# Redesigning a minibinder for a fungal FK506-binding protein

The starting design was an 87-residue helical minibinder set against the FKBP-type PPIase domain of FK506-binding protein 2 from Podospora anserina.

Target sequence: GDKINVHYKGTLKSNGEKFDSSYDRQSPFSFKLGAGMVIKGWDEGLVDMCIGEKRTLTIGPSYGYGDRNVGPIPAGSTLVFETELVGIE

Starting binder: QYHLSPSEAKEIIKRALSYPKRKGVKLSSHQWYQIELIKMELEKRGKTPDELSKKDLEEIGKMIEEMAEVNSDFKDMLEDIMKEMSQ

This is the structural model for those sequences.
Amino acid sequence: GDKINVHYKGTLKSNGEKFDSSYDRQSPFSFKLGAGMVIKGWDEGLVDMCIGEKRTLTIGPSYGYGDRNVGPIPAGSTLVFETELVGIE
Amino acid sequence: QYHLSPSEAKEIIKRALSYPKRKGVKLSSHQWYQIELIKMELEKRGKTPDELSKKDLEEIGKMIEEMAEVNSDFKDMLEDIMKEMSQ
């Protein structure tokens, strides 16, 4: 239930192509953990992170965007997110 | 805190769905996901935005308010949309 601040870089496992990075925007992403407003792999994978911890998540499609094309992310993609917890609100 | 009327909710839905093409900016993966959640809500109801009832708009409007409260990337997009609507 905490609102956390996370830096991240997301790539497609299939080809290593970057689809998103908060570092490129020089601003961490903030969200309420466990609220169902990010993909399931994030809500479950970022539980119990400590400030300053880095964690790499490899997220299959059922915990990611599923069988839907979502912007630059093809249906059925496995995602790799390199994350860093930078704050808790 | 947001309190969206049905007419505001309808306009926000329309602008959110067109946002990537209309603005020509790179969206975060989180903004893309939130747009997709709105699309999925329309698909669930089997309706276009113009077909949404007052009750549908109240329910989706509440979902949009919650999204903005808990997701900073969506909040940024919503505020940009609301600024457009006020011009």

The binder's second helix supplied much of the interface, reaching from the target's Y8, F19 and D20 to its R68–P72 loop. Along it, binder Y33 nestled against target M37, V38, I39 and Y65. The junction of the third and fourth helices made backbone hydrogen bonds with target S30 and K32.

All structures and binding changes here were computed by a prediction model, not measured.

## 1. S72Q

Binder S72, in the fourth helix, hydrogen-bonded to target S30 through both backbone and side chain. The S72Q variant was predicted to bind about as strongly as the starting design, which remained the running best. Glutamine kept only the backbone bond, suggesting that serine's hydroxyl was dispensable.

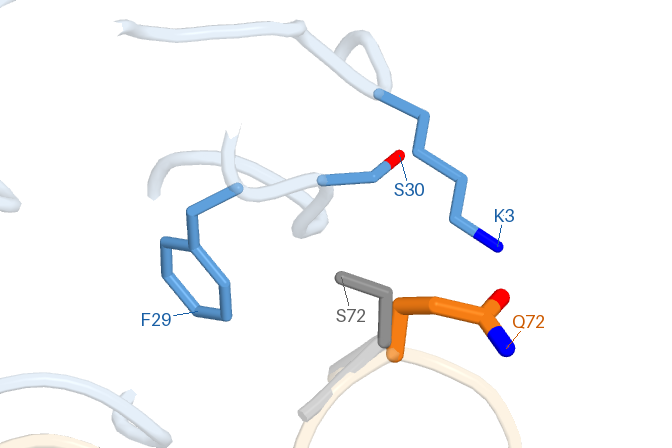
S72Q, with the old side chain in gray, the new in orange, and target K3, F29 and S30 in blue. Each close-up shows one of several predicted models, with close polar atoms joined by dashes; the description keeps to bonds found in a majority of the models.

## 2. H30F

Binder H30, in the second helix, rested against the target's aromatic Y8, F29 and W42. Predicted binding after H30F was weaker. Phenylalanine added contact with target V38, but binder N71 lost its hydrogen bond to the target's M37 backbone. The larger ring may have disturbed the neighboring fit.

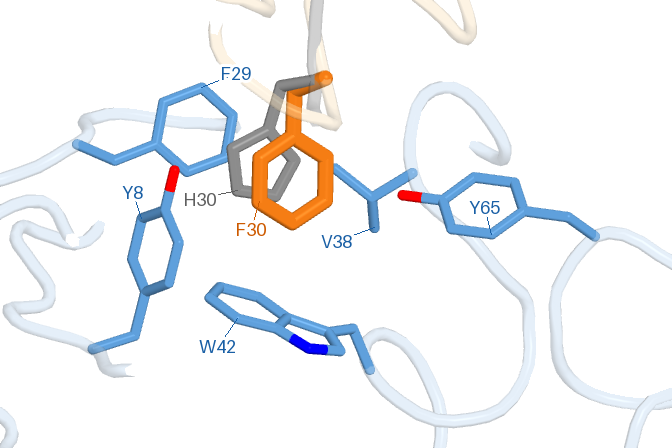
H30F beside target Y8, F29, V38 and W42.

## 3. W32M

Binder W32, also in the second helix, lay against target G71 and P72. The binder bearing W32M was expected to stick worse than the running best. Methionine touched target V70 and P72 but left G71, and binder E36 stopped leaning on target R68. A broad, flat ring probably covered this loop better.

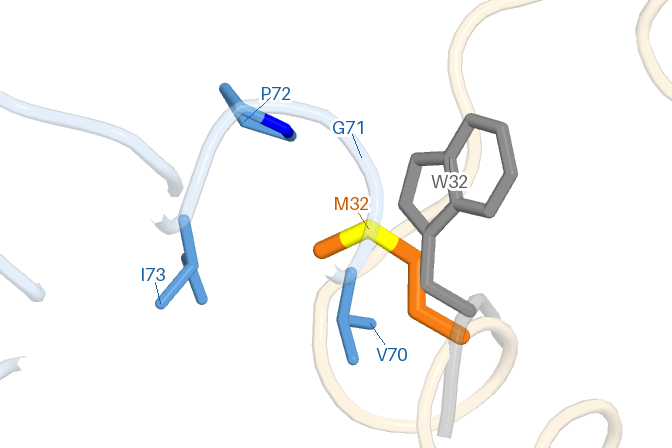
W32M with target V70, G71, P72 and I73.

## 4. S72A

This mutation removed the binder hydroxyl that bonded to target S30. The S72A variant seemed, in the model, to bind about as strongly as the running best. The bond between the backbones survived, again suggesting that the side chain mattered little.

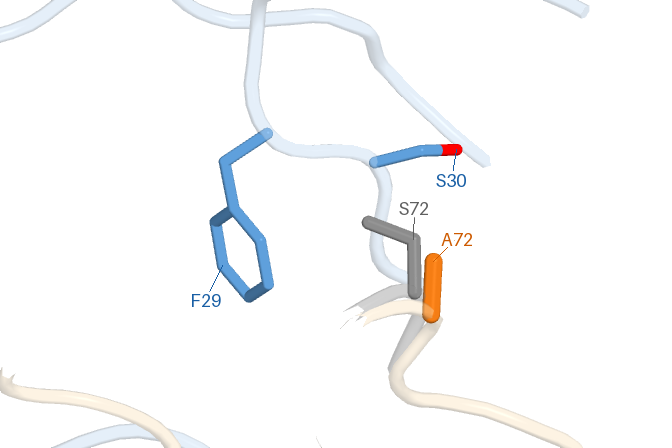
S72A next to target F29 and S30.

## 5. H30E

An acidic side chain replaced the histidine touching target Y8, F29 and W42. Computed binding after H30E was about the same. Glutamate touched only F29, while binder W32 gained contact with target V70. A ring was apparently unnecessary here.

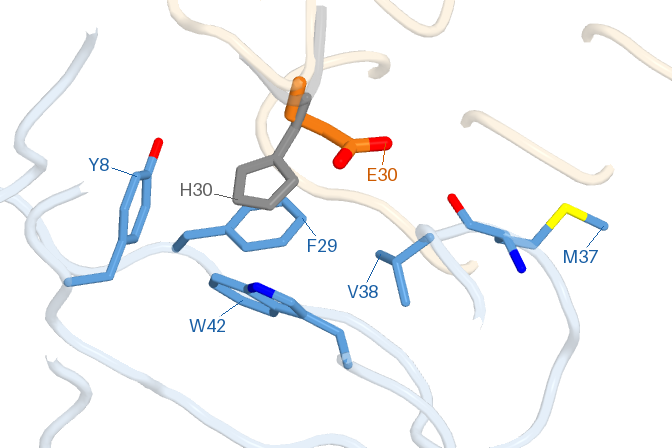
H30E near target Y8, F29 and W42.

## 6. H30Y

Tyrosine took histidine's place against the same aromatic patch. The binder bearing H30Y was predicted to stick far worse than the running best. Tyrosine reached target V38 and hydrogen-bonded to W42, yet binder N71 lost its bond to target M37. As with phenylalanine, bulk probably cost more than the new contacts returned.

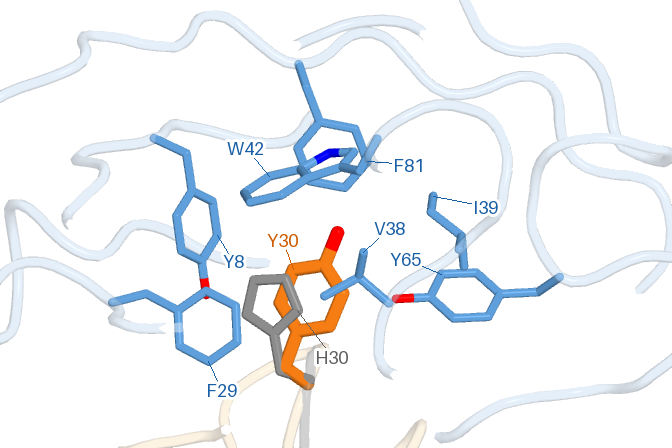
H30Y among target Y8, F29, V38 and W42.

## 7. N71Y

Binder N71, in the loop between the third and fourth helices, touched target F29 and bonded to the M37 backbone. The N71Y variant was modelled as binding about as strongly as the running best. Tyrosine kept those interactions and added target F31 and V38. Losses elsewhere, including binder Q34's hydrogen bond to target M37, may have offset the gain.

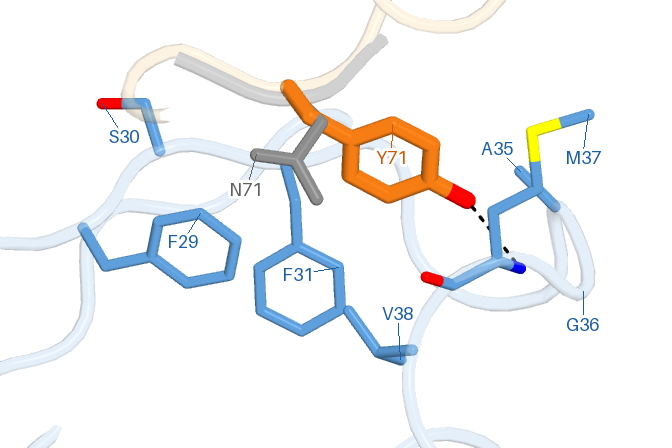
N71Y with target F29, F31, M37 and V38.

## 8. E36F

Binder E36, in the second helix, lay against target R68 and V70, forming a salt bridge with the arginine. Predicted binding after E36F was essentially unchanged. Phenylalanine touched both residues without the bridge, so covering this surface may have made up for the missing charge.

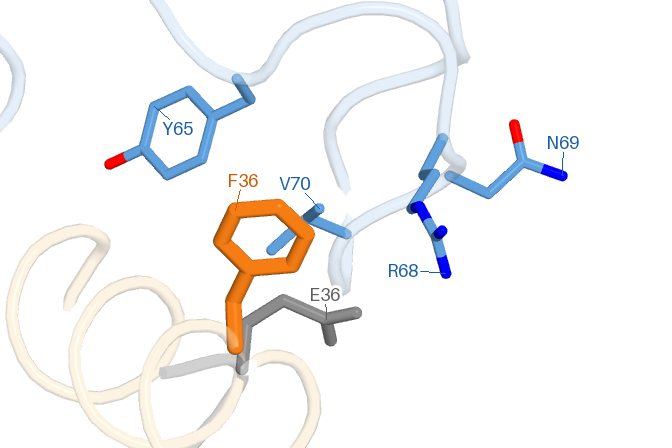
E36F beside target R68 and V70.

## 9. S29M

Binder S29, early in the second helix, touched target F19 and hydrogen-bonded to D20 through side chain and backbone. The binder bearing S29M was expected to stick about as well as the running best. Methionine kept the backbone bond and reached target Y8, Y65 and F81, perhaps trading a polar bond evenly for nonpolar contact.

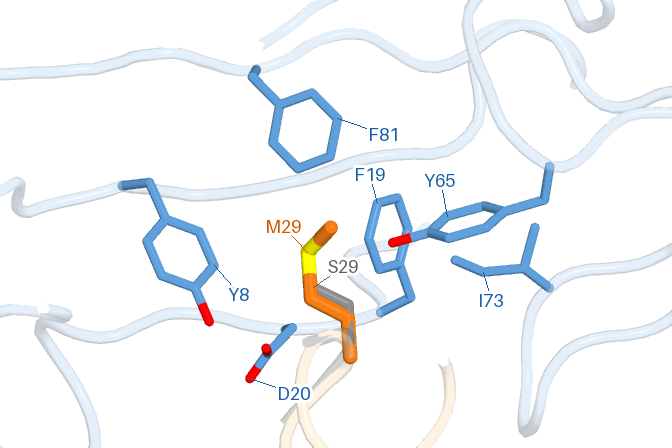
S29M among target Y8, F19, D20, Y65 and F81.

## 10. H30N

This candidate put a small amide where histidine had met target Y8, F29 and W42. The H30N variant was predicted to bind more strongly than the running best, and the mutation was carried forward. Asparagine still touched F29 and gained a hydrogen bond to Y8, although binder D73 lost its salt bridge to target R25. A compact polar group probably satisfied Y8's hydroxyl without crowding the site.

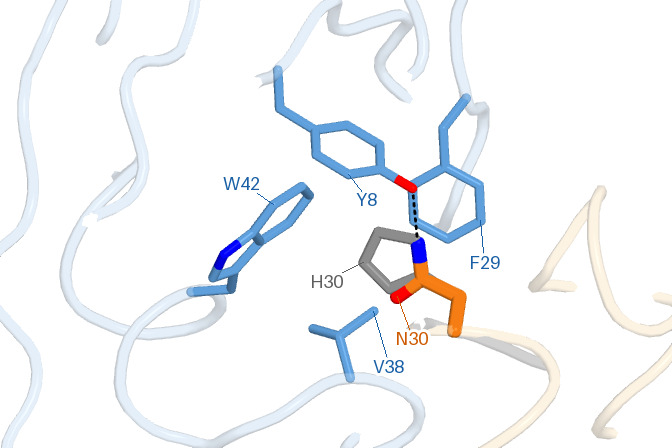
H30N with target Y8, F29, V38 and W42.

## 11. S29F

On the H30N design, phenylalanine replaced the serine beside target F19 and D20. Modelled binding after S29F was weaker. The ring reached target I39, Y65, I73, L79 and F81, but the side-chain bond to D20 vanished. Methionine had tolerated that loss, so the rigid ring may have been harder to accommodate.

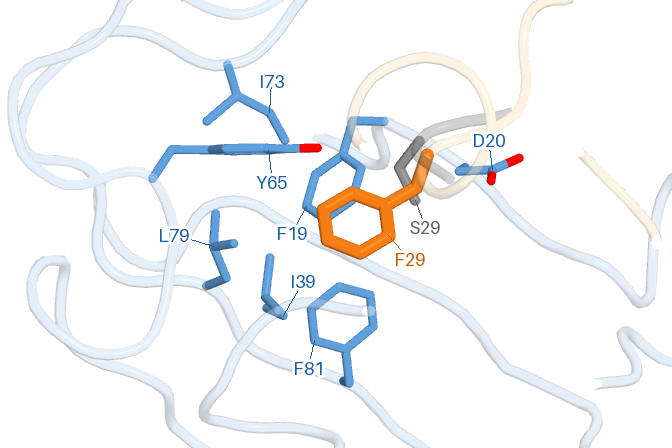
S29F among target F19, D20, I39, Y65 and F81.

## 12. N71F

Binder N71 still touched target F29 and bonded to the M37 backbone. The binder bearing N71F was predicted to stick far worse than the running best. Phenylalanine touched the same residues as tyrosine had, but now neither binder position 71 nor Q34 hydrogen-bonded to M37. Leaving that backbone unpartnered was a plausible cause, though tyrosine was tested before H30N.

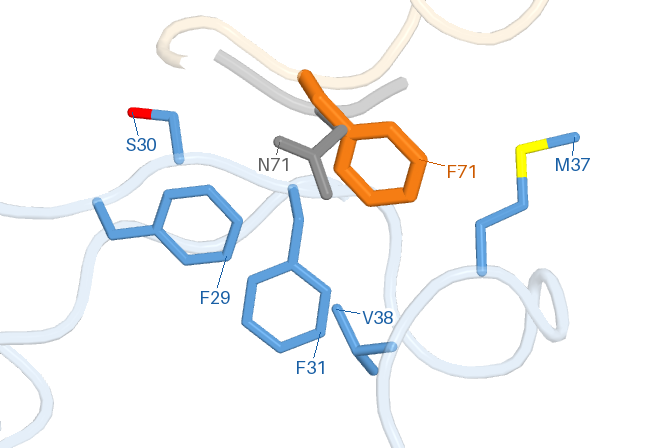
N71F near target F29, F31, M37 and V38.

## 13. D73P

Binder D73, in the fourth helix, rested on target F29. The D73P variant seemed, by prediction, to bind far less strongly than the running best. Proline kept that contact, but binder N30, N71 and S72 lost hydrogen bonds to target Y8, M37 and S30, respectively. Its constrained backbone probably shifted the surrounding interface.

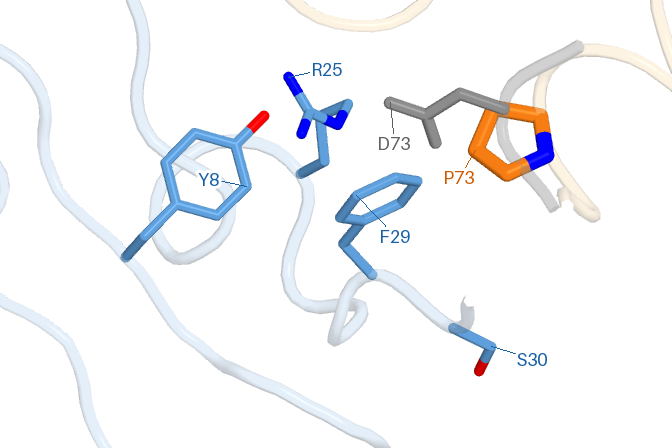
D73P with target Y8, R25, F29 and S30.

## 14. E36N

A shorter, neutral residue replaced the glutamate lying against target R68 and V70. Computed binding after E36N was weaker. Asparagine touched only target V70, and binder M40 also lost R68. Since uncharged phenylalanine had been tolerated, lost contact with the arginine was a likelier cause than lost charge alone.

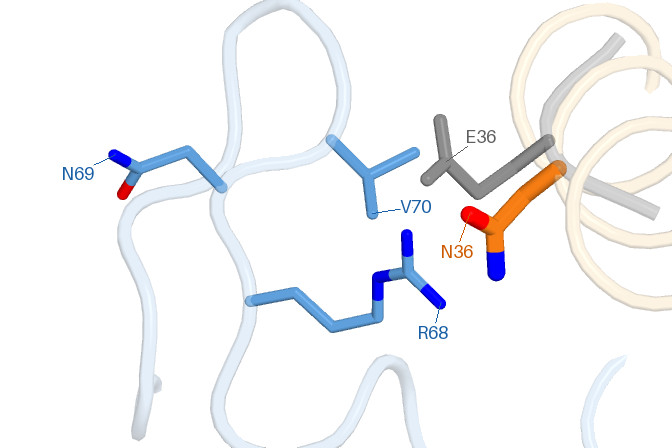
E36N beside target R68, N69 and V70.

## 15. S28D

Binder S28, in the loop before the second helix, only grazed target Y8, D20 and R25. The binder bearing S28D was expected to stick worse than the running best. Aspartate formed a salt bridge with R25 but sat close to the negatively charged D20, and repulsion probably outweighed attraction.

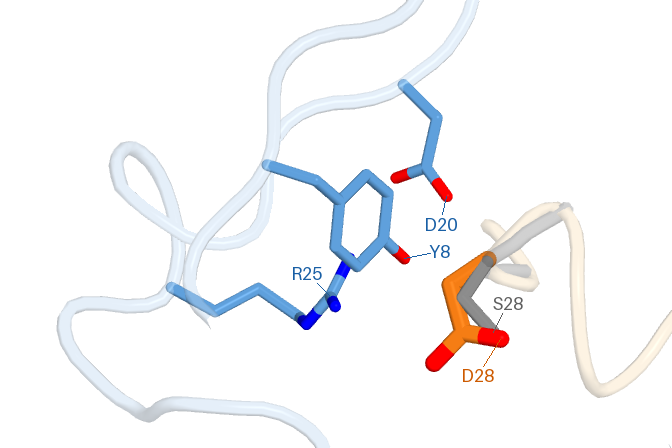
S28D near target Y8, D20 and R25.

## 16. V70N

Binder V70, ending the third helix, touched target K32 and M37 and shared a backbone hydrogen bond with K32. The V70N variant was predicted to bind more strongly, and the mutation joined H30N in the running best. Asparagine kept the same interactions, while binder M67 lost contact with target M37. The contacts did not explain the gain.

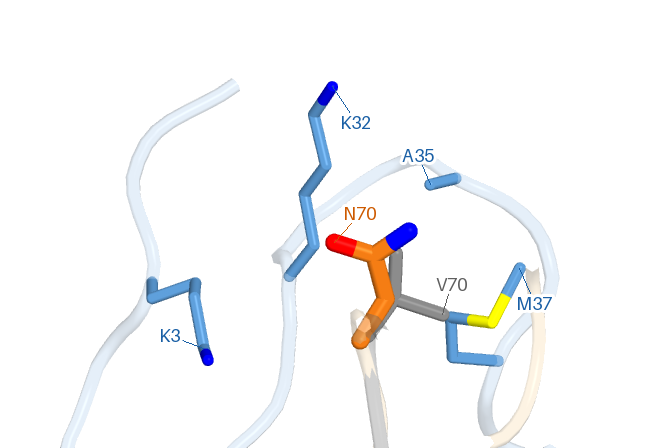
V70N with target K3, K32, A35 and M37.

## 17. S28T

This mutation added a methyl group to the serine at the fringe of target Y8, D20 and R25. Predicted binding after S28T was about the same, and serine stayed. Threonine settled against R25 without bringing a charge near D20, apparently to little effect.

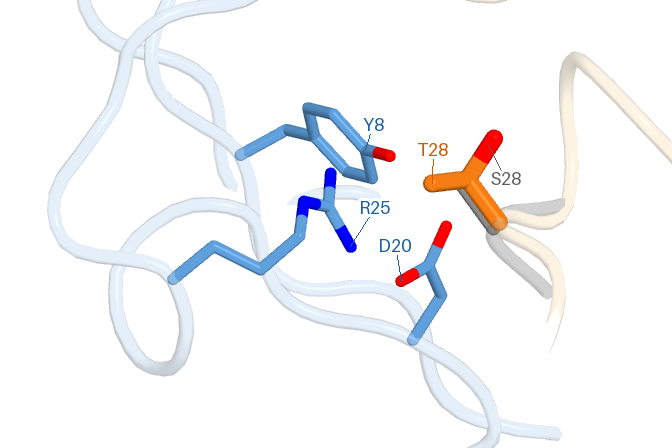
S28T beside target Y8, D20 and R25.

## 18. Q34L

Binder Q34, in the second helix, hydrogen-bonded to the target's M37 backbone. The binder bearing Q34L was predicted to stick better than the running best, and replaced it. Leucine lay against M37, which also regained contact with binder Y33 and M67, while binder S29 gained a backbone bond to target Y65. Nonpolar neighbors likely suited the methionine, with binder N71 still satisfying its backbone.

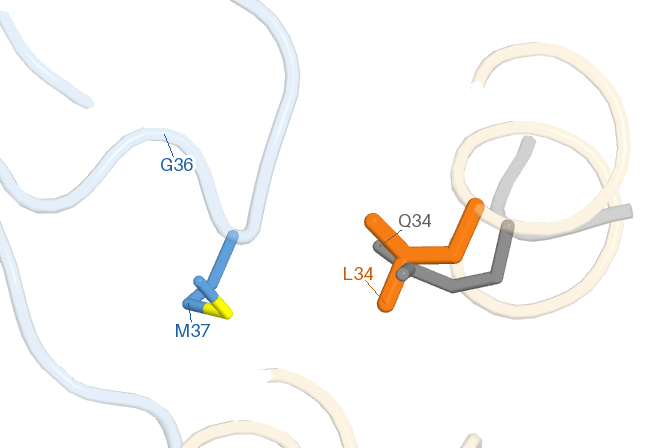
Q34L next to target G36 and M37.

## What this target wants from a binder

The best design combined H30N, V70N and Q34L. It was predicted to bind far better than the start, with a confidently modelled interface.

Final binder: QYHLSPSEAKEIIKRALSYPKRKGVKLSSNQWYLIELIKMELEKRGKTPDELSKKDLEEIGKMIEEMAENNSDFKDMLEDIMKEMSQ

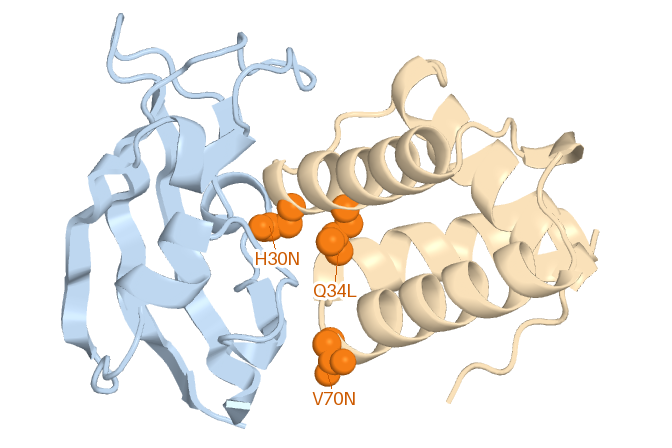
The final complex, with the target in pale blue, the binder in pale orange and the mutated side chains as orange spheres.

Along the binder's second helix, the predictions favor a small hydrogen-bonding amide at 30, tryptophan at 32 against the target's G71–P72 turn, and leucine at 34 against target M37. Position 36 appears to need enough reach to touch target R68, charged or not, and 29 accepts serine or flexible methionine. Binder Y33, M40 and E43 also carry contacts but were never varied.

At the junction of the third and fourth helices, the predictions favor asparagine at 70 and a side chain at 71 that can hydrogen-bond to the target's M37 backbone. Position 72 seems to work mainly through its own backbone.

They disfavor phenylalanine or tyrosine at 30, phenylalanine at 29 or 71, methionine at 32, asparagine at 36, proline at 73 and a negative charge at 28. Against this target, extra contacts from bulky rings did not translate into stronger predicted binding.